# Shaping a nanobody against a spinach jasmonate-induced protein homolog

The target is the jasmonate-induced protein homolog from Spinacia oleracea.

Target sequence: MVQLGEKDKAVLTNKDIKNGGQITAMVVGAIRSSFSQRMRKYKEHSWIGSFMARLPEFINGGDGAVFAHKGSKGAVIYGLEQDASPRPLAWILAWSKPDTLGQPNRVYVEGGTLERILSKGWNEIEEDLDKSGTYSQNYDKESGATITARIQDDSEKVAIIDSTYSINDPGMPWP

Starting nanobody, numbered sequentially along its chain: EVQLVESGGGLVQAGGSLRLSCVASGIIVDIRLLAWYRQPPGNERDWVATIIRGLKVYADSVKGRFTVSRDNAKNTLYLQMNSLEPEDTATYYCWDESNNIWGQGTLVTVSS

Here is the predicted structure of the unmutated complex.
Amino acid sequence: MVQLGEKDKAVLTNKDIKNGGQITAMVVGAIRSSFSQRMRKYKEHSWIGSFMARLPEFINGGDGAVFAHKGSKGAVIYGLEQDASPRPLAWILAWSKPDTLGQPNRVYVEGGTLERILSKGWNEIEEDLDKSGTYSQNYDKESGATITARIQDDSEKVAIIDSTYSINDPGMPWP
Amino acid sequence: EVQLVESGGGLVQAGGSLRLSCVASGIIVDIRLLAWYRQPPGNERDWVATIIRGLKVYADSVKGRFTVSRDNAKNTLYLQMNSLEPEDTATYYCWDESNNIWGQGTLVTVSS
């Protein structure tokens, strides 16, 4: 071990400030599904920043997945596979954890048919996200599916997202 | 007032394993997020893994090879590193998000 000297004292004095001040805003999130069928990731997007840990291509039925995103403003679309029913469902999860002090966190969810959800552009999704709060809920009357998400600060730099996709009759195949 | 001390680094051949520890000491009120970062020689610190409220999240480059865990009774964060590659050579730091405190780091060198 190198003994402390003038160089080491200067580094020790400034190290925590420099290193601590370099962390970009980050979200850590979980998606949990009660559907019996697996979900496929159709799209992902980052308006600000990038994924540090990407969500998987598939989430098995009754399972979940975690992700991390820095920046942070992003979105993901999951849905049932095309052959799961004549009109498979899909869901948007979008979030914002700004790196700028004083800007609010936001989270947005929306569910619908896969066709309608995939036709929605990123600009439209961003507009809806920018109007949302720290909790978002969407109920799809046809399927009985409920989608919820909450974003909650853990600190100035880190927020946690918890999102749940649920259905009235888990374990039954969707038409 | 919280201090983090990393240990367990060293020299290991590619394909080998190491287990890092990060012990939190001092007045410990609420450790809700501890993360591992690493700084390869001549590069910026890169995020490695986070454990927060039971969620474990890994950078894509280490997923499947590294495992983060925590022992709350000992205020210790662990990083089990398997199938090490030369690209994993770095100084590894732990970070307490709640108190915004970094440890001093532990060097891991993976030889070919």
């Amino acid at each position: 071990m190198v003994q402390l000297g003038e160089k080491d004292k200067a580094v020790l004095t400034n190290k925590d400030i420099k290193n601590g001040g370099q962390i970009t805003a980050m979200v850590v999130g979980a998606i949990r599904s009660s559907f019996s069928q697996r979900m496929r990731k159709y799209k992902e997007h980052s308006w600000i920043g990038s994924f540090m840990a990407r969500l998987p291509e598939f989430i098995n039925g009754g399972d979940g997945a975690v992700f991390a995103h820095k920046g942070s403003k992003g979105a993901v679309i999951y849905g049932l596979e095309q052959d799961a029913s004549p009109r498979p469902l899909a869901w948007i999860l979008a979030w914002s954890k700004p790196d700028t002090l004083g800007q609010p966190n936001r989270v947005y969810v929306e569910g619908g048919t896969l066709e309608r959800i995939l036709s929605k552009g990123w600009n439209e999704i961003e507009e809806d996200l920018d109007k949302s709060g720290t909790y978002s809920q969407n109920y799809d009357k046809e399927s009985g599916a409920t989608i919820t998400a909450r974003i909650q600060d853990d600190s100035e730099k880190v927020a946690i997202i918890d999102s749940t996709y649920s259905i009235n009759d888990p374990g039954m195949p969707w038409p | 007032e919280v201090q983090l001390v990393e240990s367990g680094g060293g020299l290991v051949q590619a394909g080998g394993s190491l287990r890092l520890s990060c012990v939190a000491s001092g007045i410990i009120v609420d450790i809700r997020l501890l993360a591992w970062y690493r700084q390869p020689p001549g590069n910026e610190r890169d995020w490695v893994a986070t454990i927060i409220r039971g969620l474990k999240v890994y950078a894509d480059s280490v997923k499947g090879r590294f495992t983060v865990s925590r022992d709350n009774a000992k205020n210790t964060l662990y990083l089990q590193m398997n199938s090490l590659e030369p690209e994993d050579t770095a100084t590894y730091y732990c970070w307490d998000e709640s108190n915004n405190i970094w440890g001093q780091g532990t060097l891991v060198t993976v030889s070919s």

All structures and binding changes here are computed predictions, not measurements.

## The hydrophobic contacts of the CDRs

Do L33F and V57L compromise recognition of the target? Yes, predicted recognition is severely compromised. In the starting binder, L33 in CDR1 rests on target V158, and V57 in CDR2 lies against the target's strand residues V66, F67 and A68. The mutant cannot be placed reliably. Both replacements add bulk, so crowding is plausible, but either could be responsible.

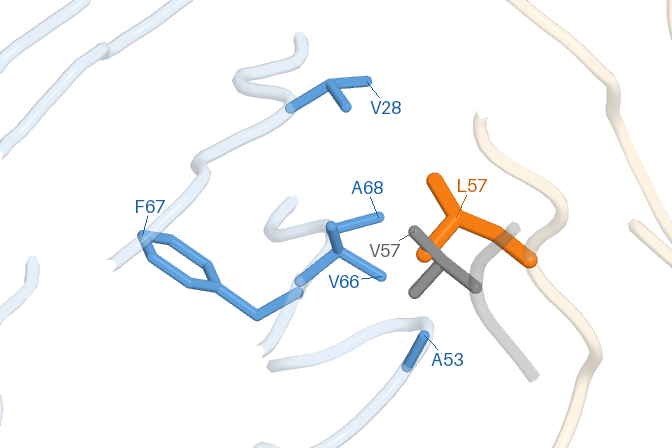
Binder replacement V57L, old side chain in gray and new in orange, with target V28, A53, V66, F67 and A68 in blue. Only one of the repeated predictions is pictured each time, with dashes for its possible hydrogen bonds; the text counts only contacts that most of the models share.

Do I52F and W95F improve binding to the target? No, they make predicted binding far worse. The binder's I52 in CDR2 touches target V28, D154 and I160, while its W95 in CDR3 covers target I23 and V158. With no dependable model of the mutant complex, the contacts cannot show which phenylalanine is the problem.

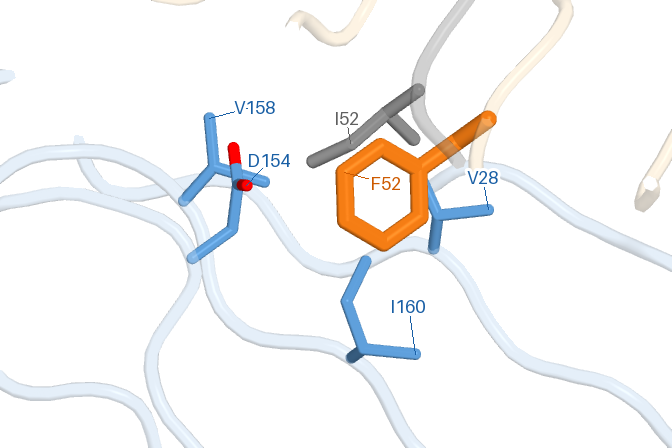
Binder replacement I52F with target V28, D154, V158 and I160.

How does V57W look for binding? Very poor: modelled binding deteriorates sharply, and the starting design remains the running best. The mutant's placement is uncertain, but this time only one position changes. The site on target V66, F67 and A68 probably fits a compact valine and lacks room for an indole ring.

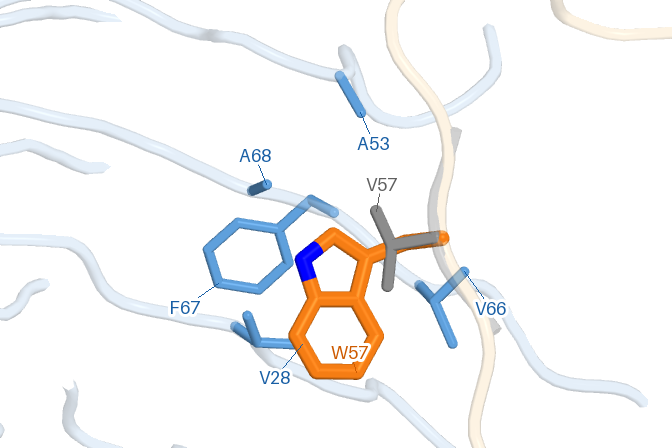
Binder replacement V57W, overlaid on the earlier pose, with target V28, A53, V66, F67 and A68.

## CDR3 and its surroundings

Would the binder bind better or worse after I52V, W95F, E97N and S98K? Better, by prediction, and this mutant becomes the running best. The binder's smaller V52 and F95 keep contact with target V28 and I23, respectively. Its N97 still touches target V158, giving up glutamate's hydrogen bonds to target S155 but removing a negative charge beside target D154. Binder K98 has no steady partner.

The binder also moves: its R32 and R53 lose their salt bridges to target D154, and R53 pairs with target D162. Binder W47 gains target M26, and binder D60 forms a backbone hydrogen bond with target M52. Relief of charge repulsion may contribute, but no single replacement can take the credit.

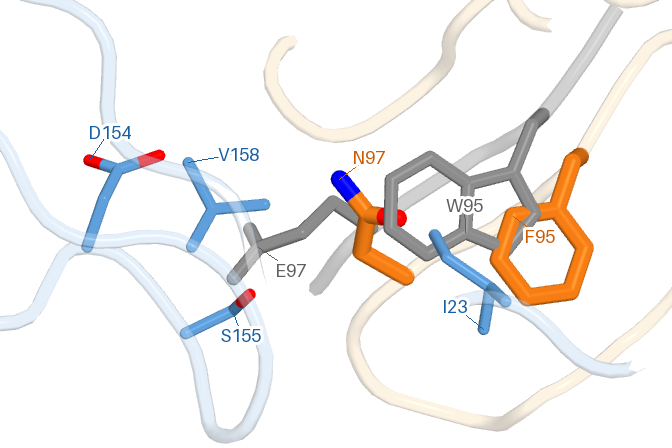
Binder replacements E97N and W95F with target I23, D154, S155 and V158.

Is this binder improved by N100D? It appears not; predicted binding worsens, and the replacement is dropped. Neither asparagine nor aspartate at this CDR3 position holds a steady contact with the target. The pose changes, but the contacts do not explain the loss.

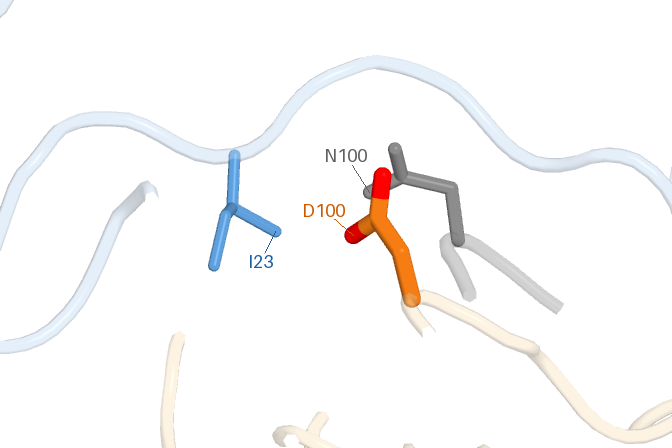
Binder replacement N100D with target I23.

Does N97Y hurt or help binding? Neither, according to the prediction, so asparagine stays. The tyrosine keeps the contact with target V158 and also reaches target I23 in a shifted pose. Touching more hydrophobic surface from this position brings no evident benefit.

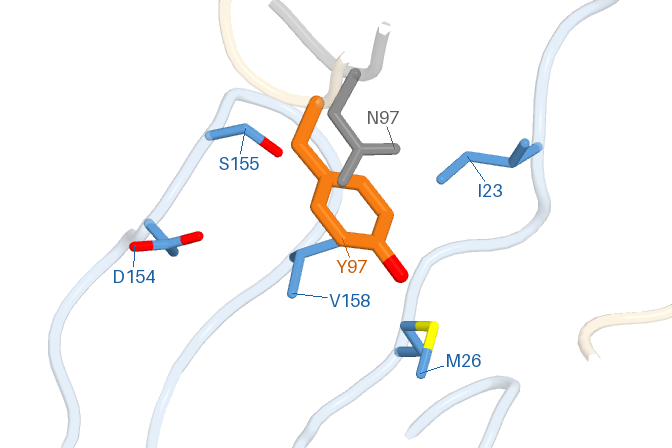
Binder replacement N97Y with target I23, M26, D154, S155 and V158.

Do R53S, A59V, N97L and I101F compromise recognition of the target? Yes, modelled recognition falls steeply, and none is kept. In the binder's CDR2, S53 only grazes target D162, where arginine makes a salt bridge, and V59 loses alanine's faint contact with target M52. In its CDR3, L97 meets target V28 instead of V158, and F101 finds a new partner in target L12. These new contacts may reflect a less favorable placement of the whole binder, though the four effects cannot be separated.

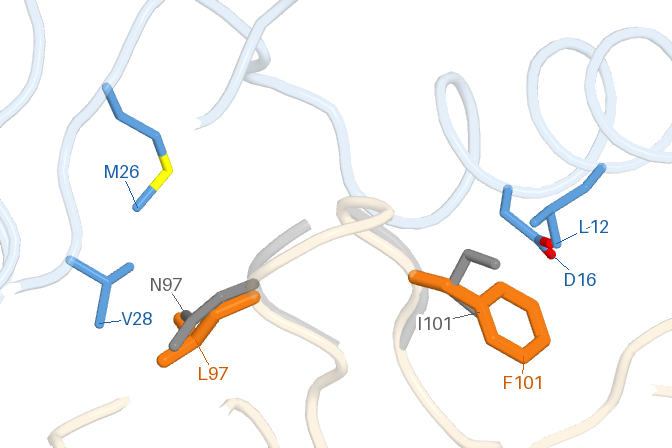
Binder replacements N97L and I101F, with the old binder overlaid on the new pose, and target L12, D16, M26 and V28.

Does F95K improve binding to the target? No, it makes computed binding much worse, so phenylalanine stays. The binder's F95 lies against target I23, whereas the lysine mutant has no trustworthy placement. A likely reason is that a charged, flexible side chain is costly to bury against isoleucine and cannot supply the ring's broad nonpolar face.

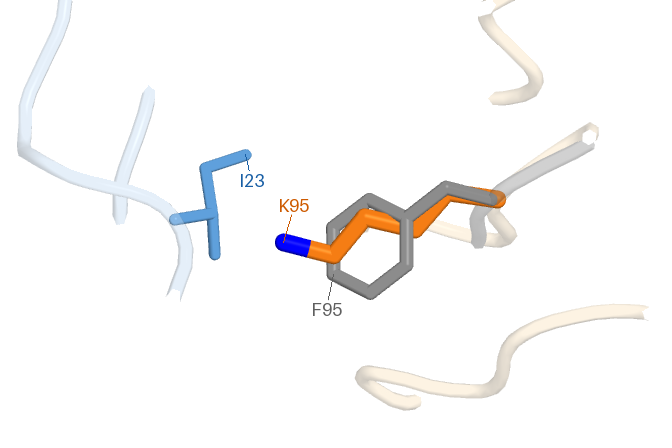
Binder replacement F95K, overlaid on the earlier pose, with target I23.

## CDR2 along the target's strands

How do Y58E and A59N look for binding? Promising: predicted binding improves, and both enter the running best. The binder's Y58 brushes target M52 and A53, while E58 brushes only A53. Binder position 59 stays in marginal contact with target M52. Polar side chains may suit this rim, and the pose shifts, but such light contacts do not explain the gain.

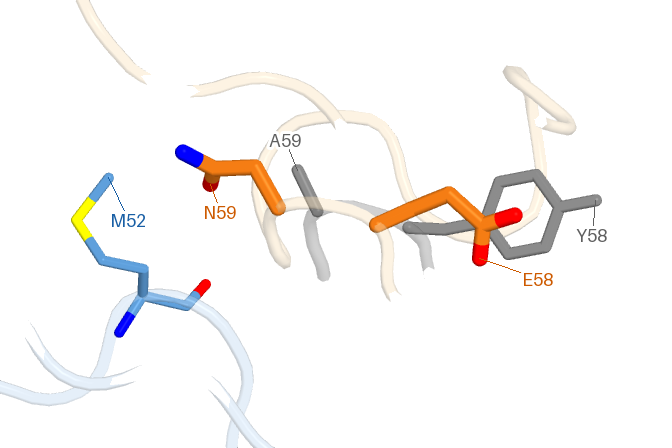
Binder replacements Y58E and A59N with target M52.

Would the binder bind better or worse after R53E and V57E? Far worse, the prediction suggests, and both are discarded. Binder E53 forms a salt bridge with the target's R32, but it also puts a negative charge near target D162, arginine's former partner. Binder position 57 moves from target V66 and F67 to A53 and V66, and binder L55 picks up target A65. Charge repulsion and a carboxylate on a nonpolar patch could each outweigh the new contacts.

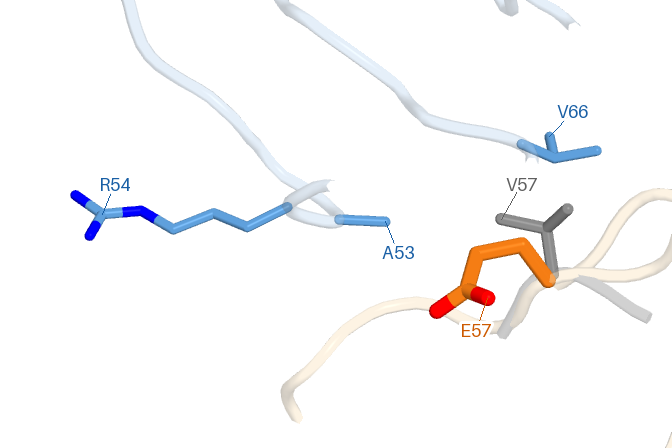
Binder replacement V57E, with the old binder overlaid on the new pose, and target A53, R54 and V66.

Is this binder improved by T50N, R53A, L55Y and F95M? It appears not; modelled binding worsens, and the running best stands. Binder Y55 extends leucine's contact with target V66 to A30 and G64 as well. However, the binder's N50 loosens its hold on target V28, its A53 loses the salt bridge to target D162, and its M95 hardly reaches target I23. The losses together seem to exceed the gain.

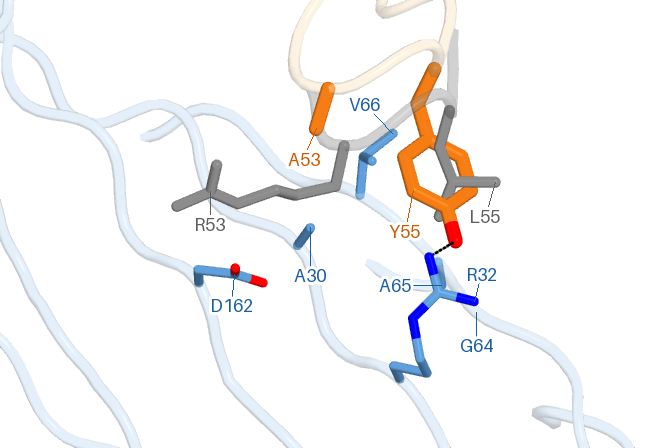
Binder replacements L55Y and R53A with target A30, R32, G64, A65, V66 and D162.

## CDR3 beside target D154 to V158

Do L33I and N97R hurt or help binding? Neither: expected binding is about the same, and they are not kept. Binder I33 loses leucine's contact with target I160. Binder R97 trades asparagine's hydrogen bond to the backbone of target V158 for a salt bridge with target D154 and a hydrogen bond to target S155. Gains and losses may cancel, or both may be small.

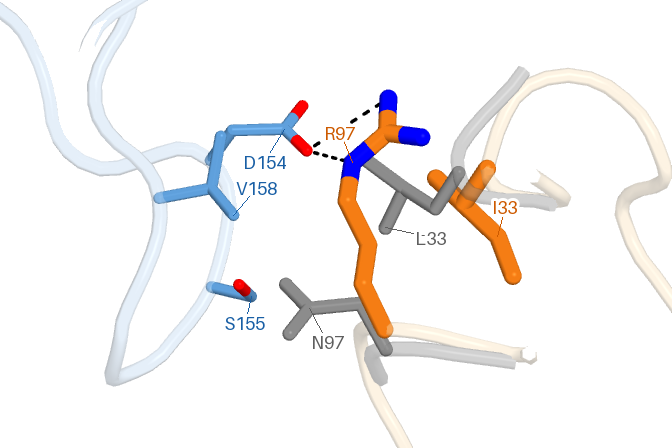
Binder replacements N97R and L33I, with the old binder overlaid on the new pose, and target D154, S155 and V158.

Do E58Y and N97K compromise recognition of the target? No, predicted recognition is essentially unaffected, and the running best is unchanged. Like arginine, binder K97 pairs with target D154 and touches target S155 and V158. The binder's restored Y58 only skims target M52 and A53. Again, a mutant with this salt bridge shows no net advantage.

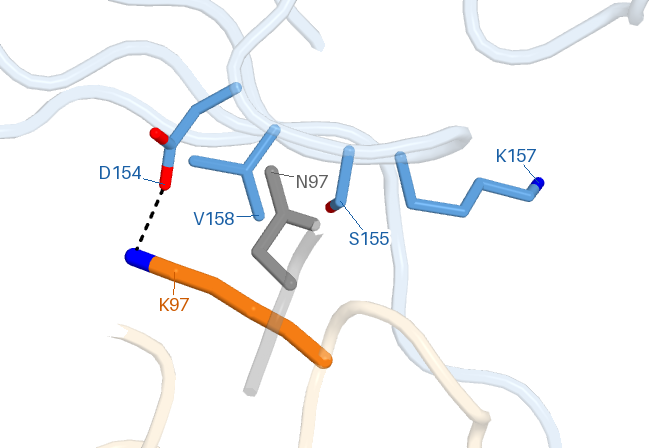
Binder replacement N97K with target D154, S155, K157 and V158.

Does N97E improve binding to the target? No, it is computed to be roughly neutral, so asparagine remains. Glutamate still touches target V158, but loses the hydrogen bond to its backbone and sits near the negative charge of target D154. Since restoring this starting residue costs so little, charge relief alone is a doubtful explanation for the earlier gain that included E97N.

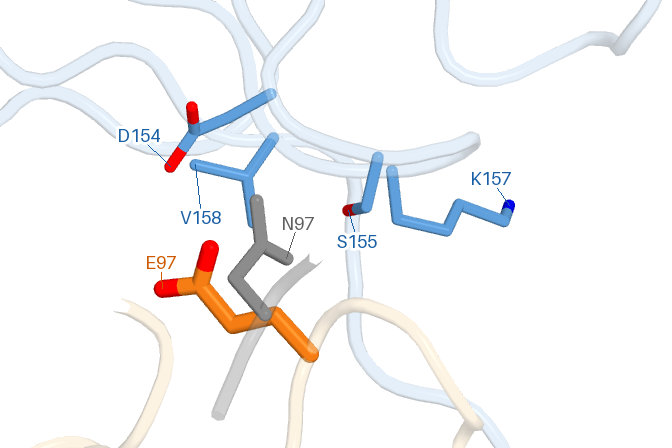
Binder replacement N97E with target D154, S155, K157 and V158.

How do F95M and N97D look for binding? Poor; predicted binding deteriorates, and neither is carried forward. Binder M95 loses the contact with target I23, while binder D97 sits near target D154 and no longer hydrogen-bonds to target V158. Because glutamate is tolerated at 97, the missing ring is the likelier cause, although this mutant does not isolate it.

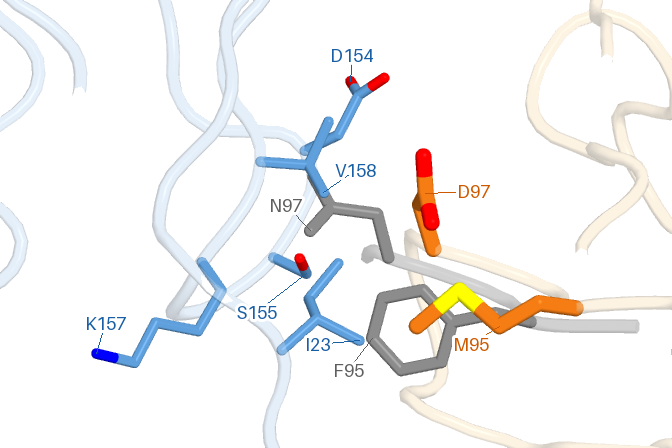
Binder replacements N97D and F95M with target I23, D154, S155, K157 and V158.

## The CDR1 loop

Would the binder bind better or worse after V29I? Better, in the prediction, making this the running best. Neither side chain at this CDR1 position steadily touches the target. As the pose shifts, binder L33 gains target V158 and binder L55 gains target V28, while binder V52 leaves V28 and binder R53 loses its salt bridge to target D162. The extra carbon may act indirectly, by adjusting how the loop packs.

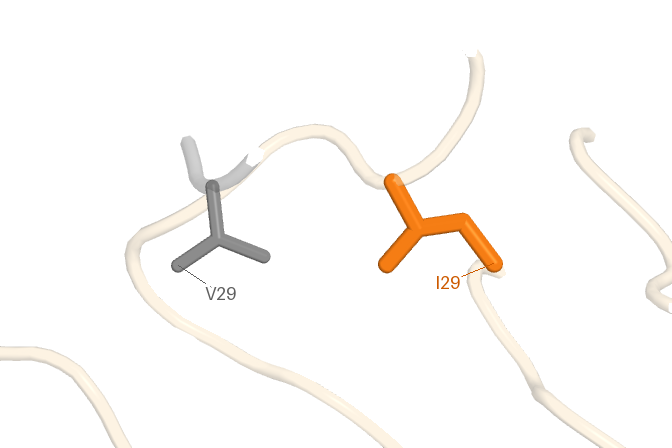
Binder replacement V29I, with the old binder overlaid on the new pose and no target residue near enough to draw.

## The whole interface

The best design overall carries V29I, I52V, Y58E, A59N, W95F, E97N and S98K. It is predicted to bind far better than the start, with a confidently modelled interface.

Final sequence: EVQLVESGGGLVQAGGSLRLSCVASGIIIDIRLLAWYRQPPGNERDWVATIVRGLKVENDSVKGRFTVSRDNAKNTLYLQMNSLEPEDTATYYCFDNKNNIWGQGTLVTVSS

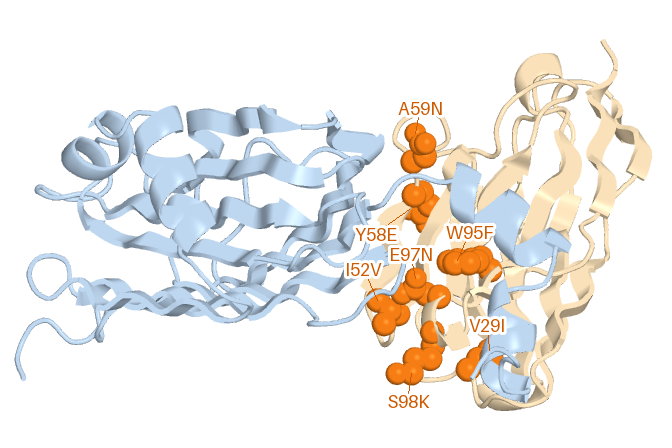
The final complex, with the target in pale blue, the binder in pale orange and side chains that differ from the start as orange spheres.

The predictions favor a binder that covers the target's nonpolar surface with closely fitted side chains. The binder's aromatic Y37, F95 and W102 gather on target I23, and its W47 lies on target M26, M52, A53 and A68. Its smaller L33, T50, V52, L55 and V57 spread across the target's strands, over V28 to A30, V66, F67, V158 and I160. Several of these positions, including the framework aromatics, are never varied, so their importance is inferred from contacts alone.

Polar contacts complete the interface. Binder D60 hydrogen-bonds to the backbone of target M52 and R54, binder N97 to target E156 and V158, and binder K98 forms a salt bridge with target E156. Binder position 97 is permissive, accepting aromatic, acidic and basic side chains in mutants with little predicted change.

The predictions therefore favor an aromatic ring at binder position 95, a compact valine at 57, isoleucine at 29 and the polar pair E58 and N59 at the rim. They disfavor lysine at 95, tryptophan at 57 and aspartate at 100. On the weaker evidence of combined replacements, they also disfavor methionine at 95, phenylalanine at 33 or 52, leucine or glutamate at 57, and the loss of arginine at 53.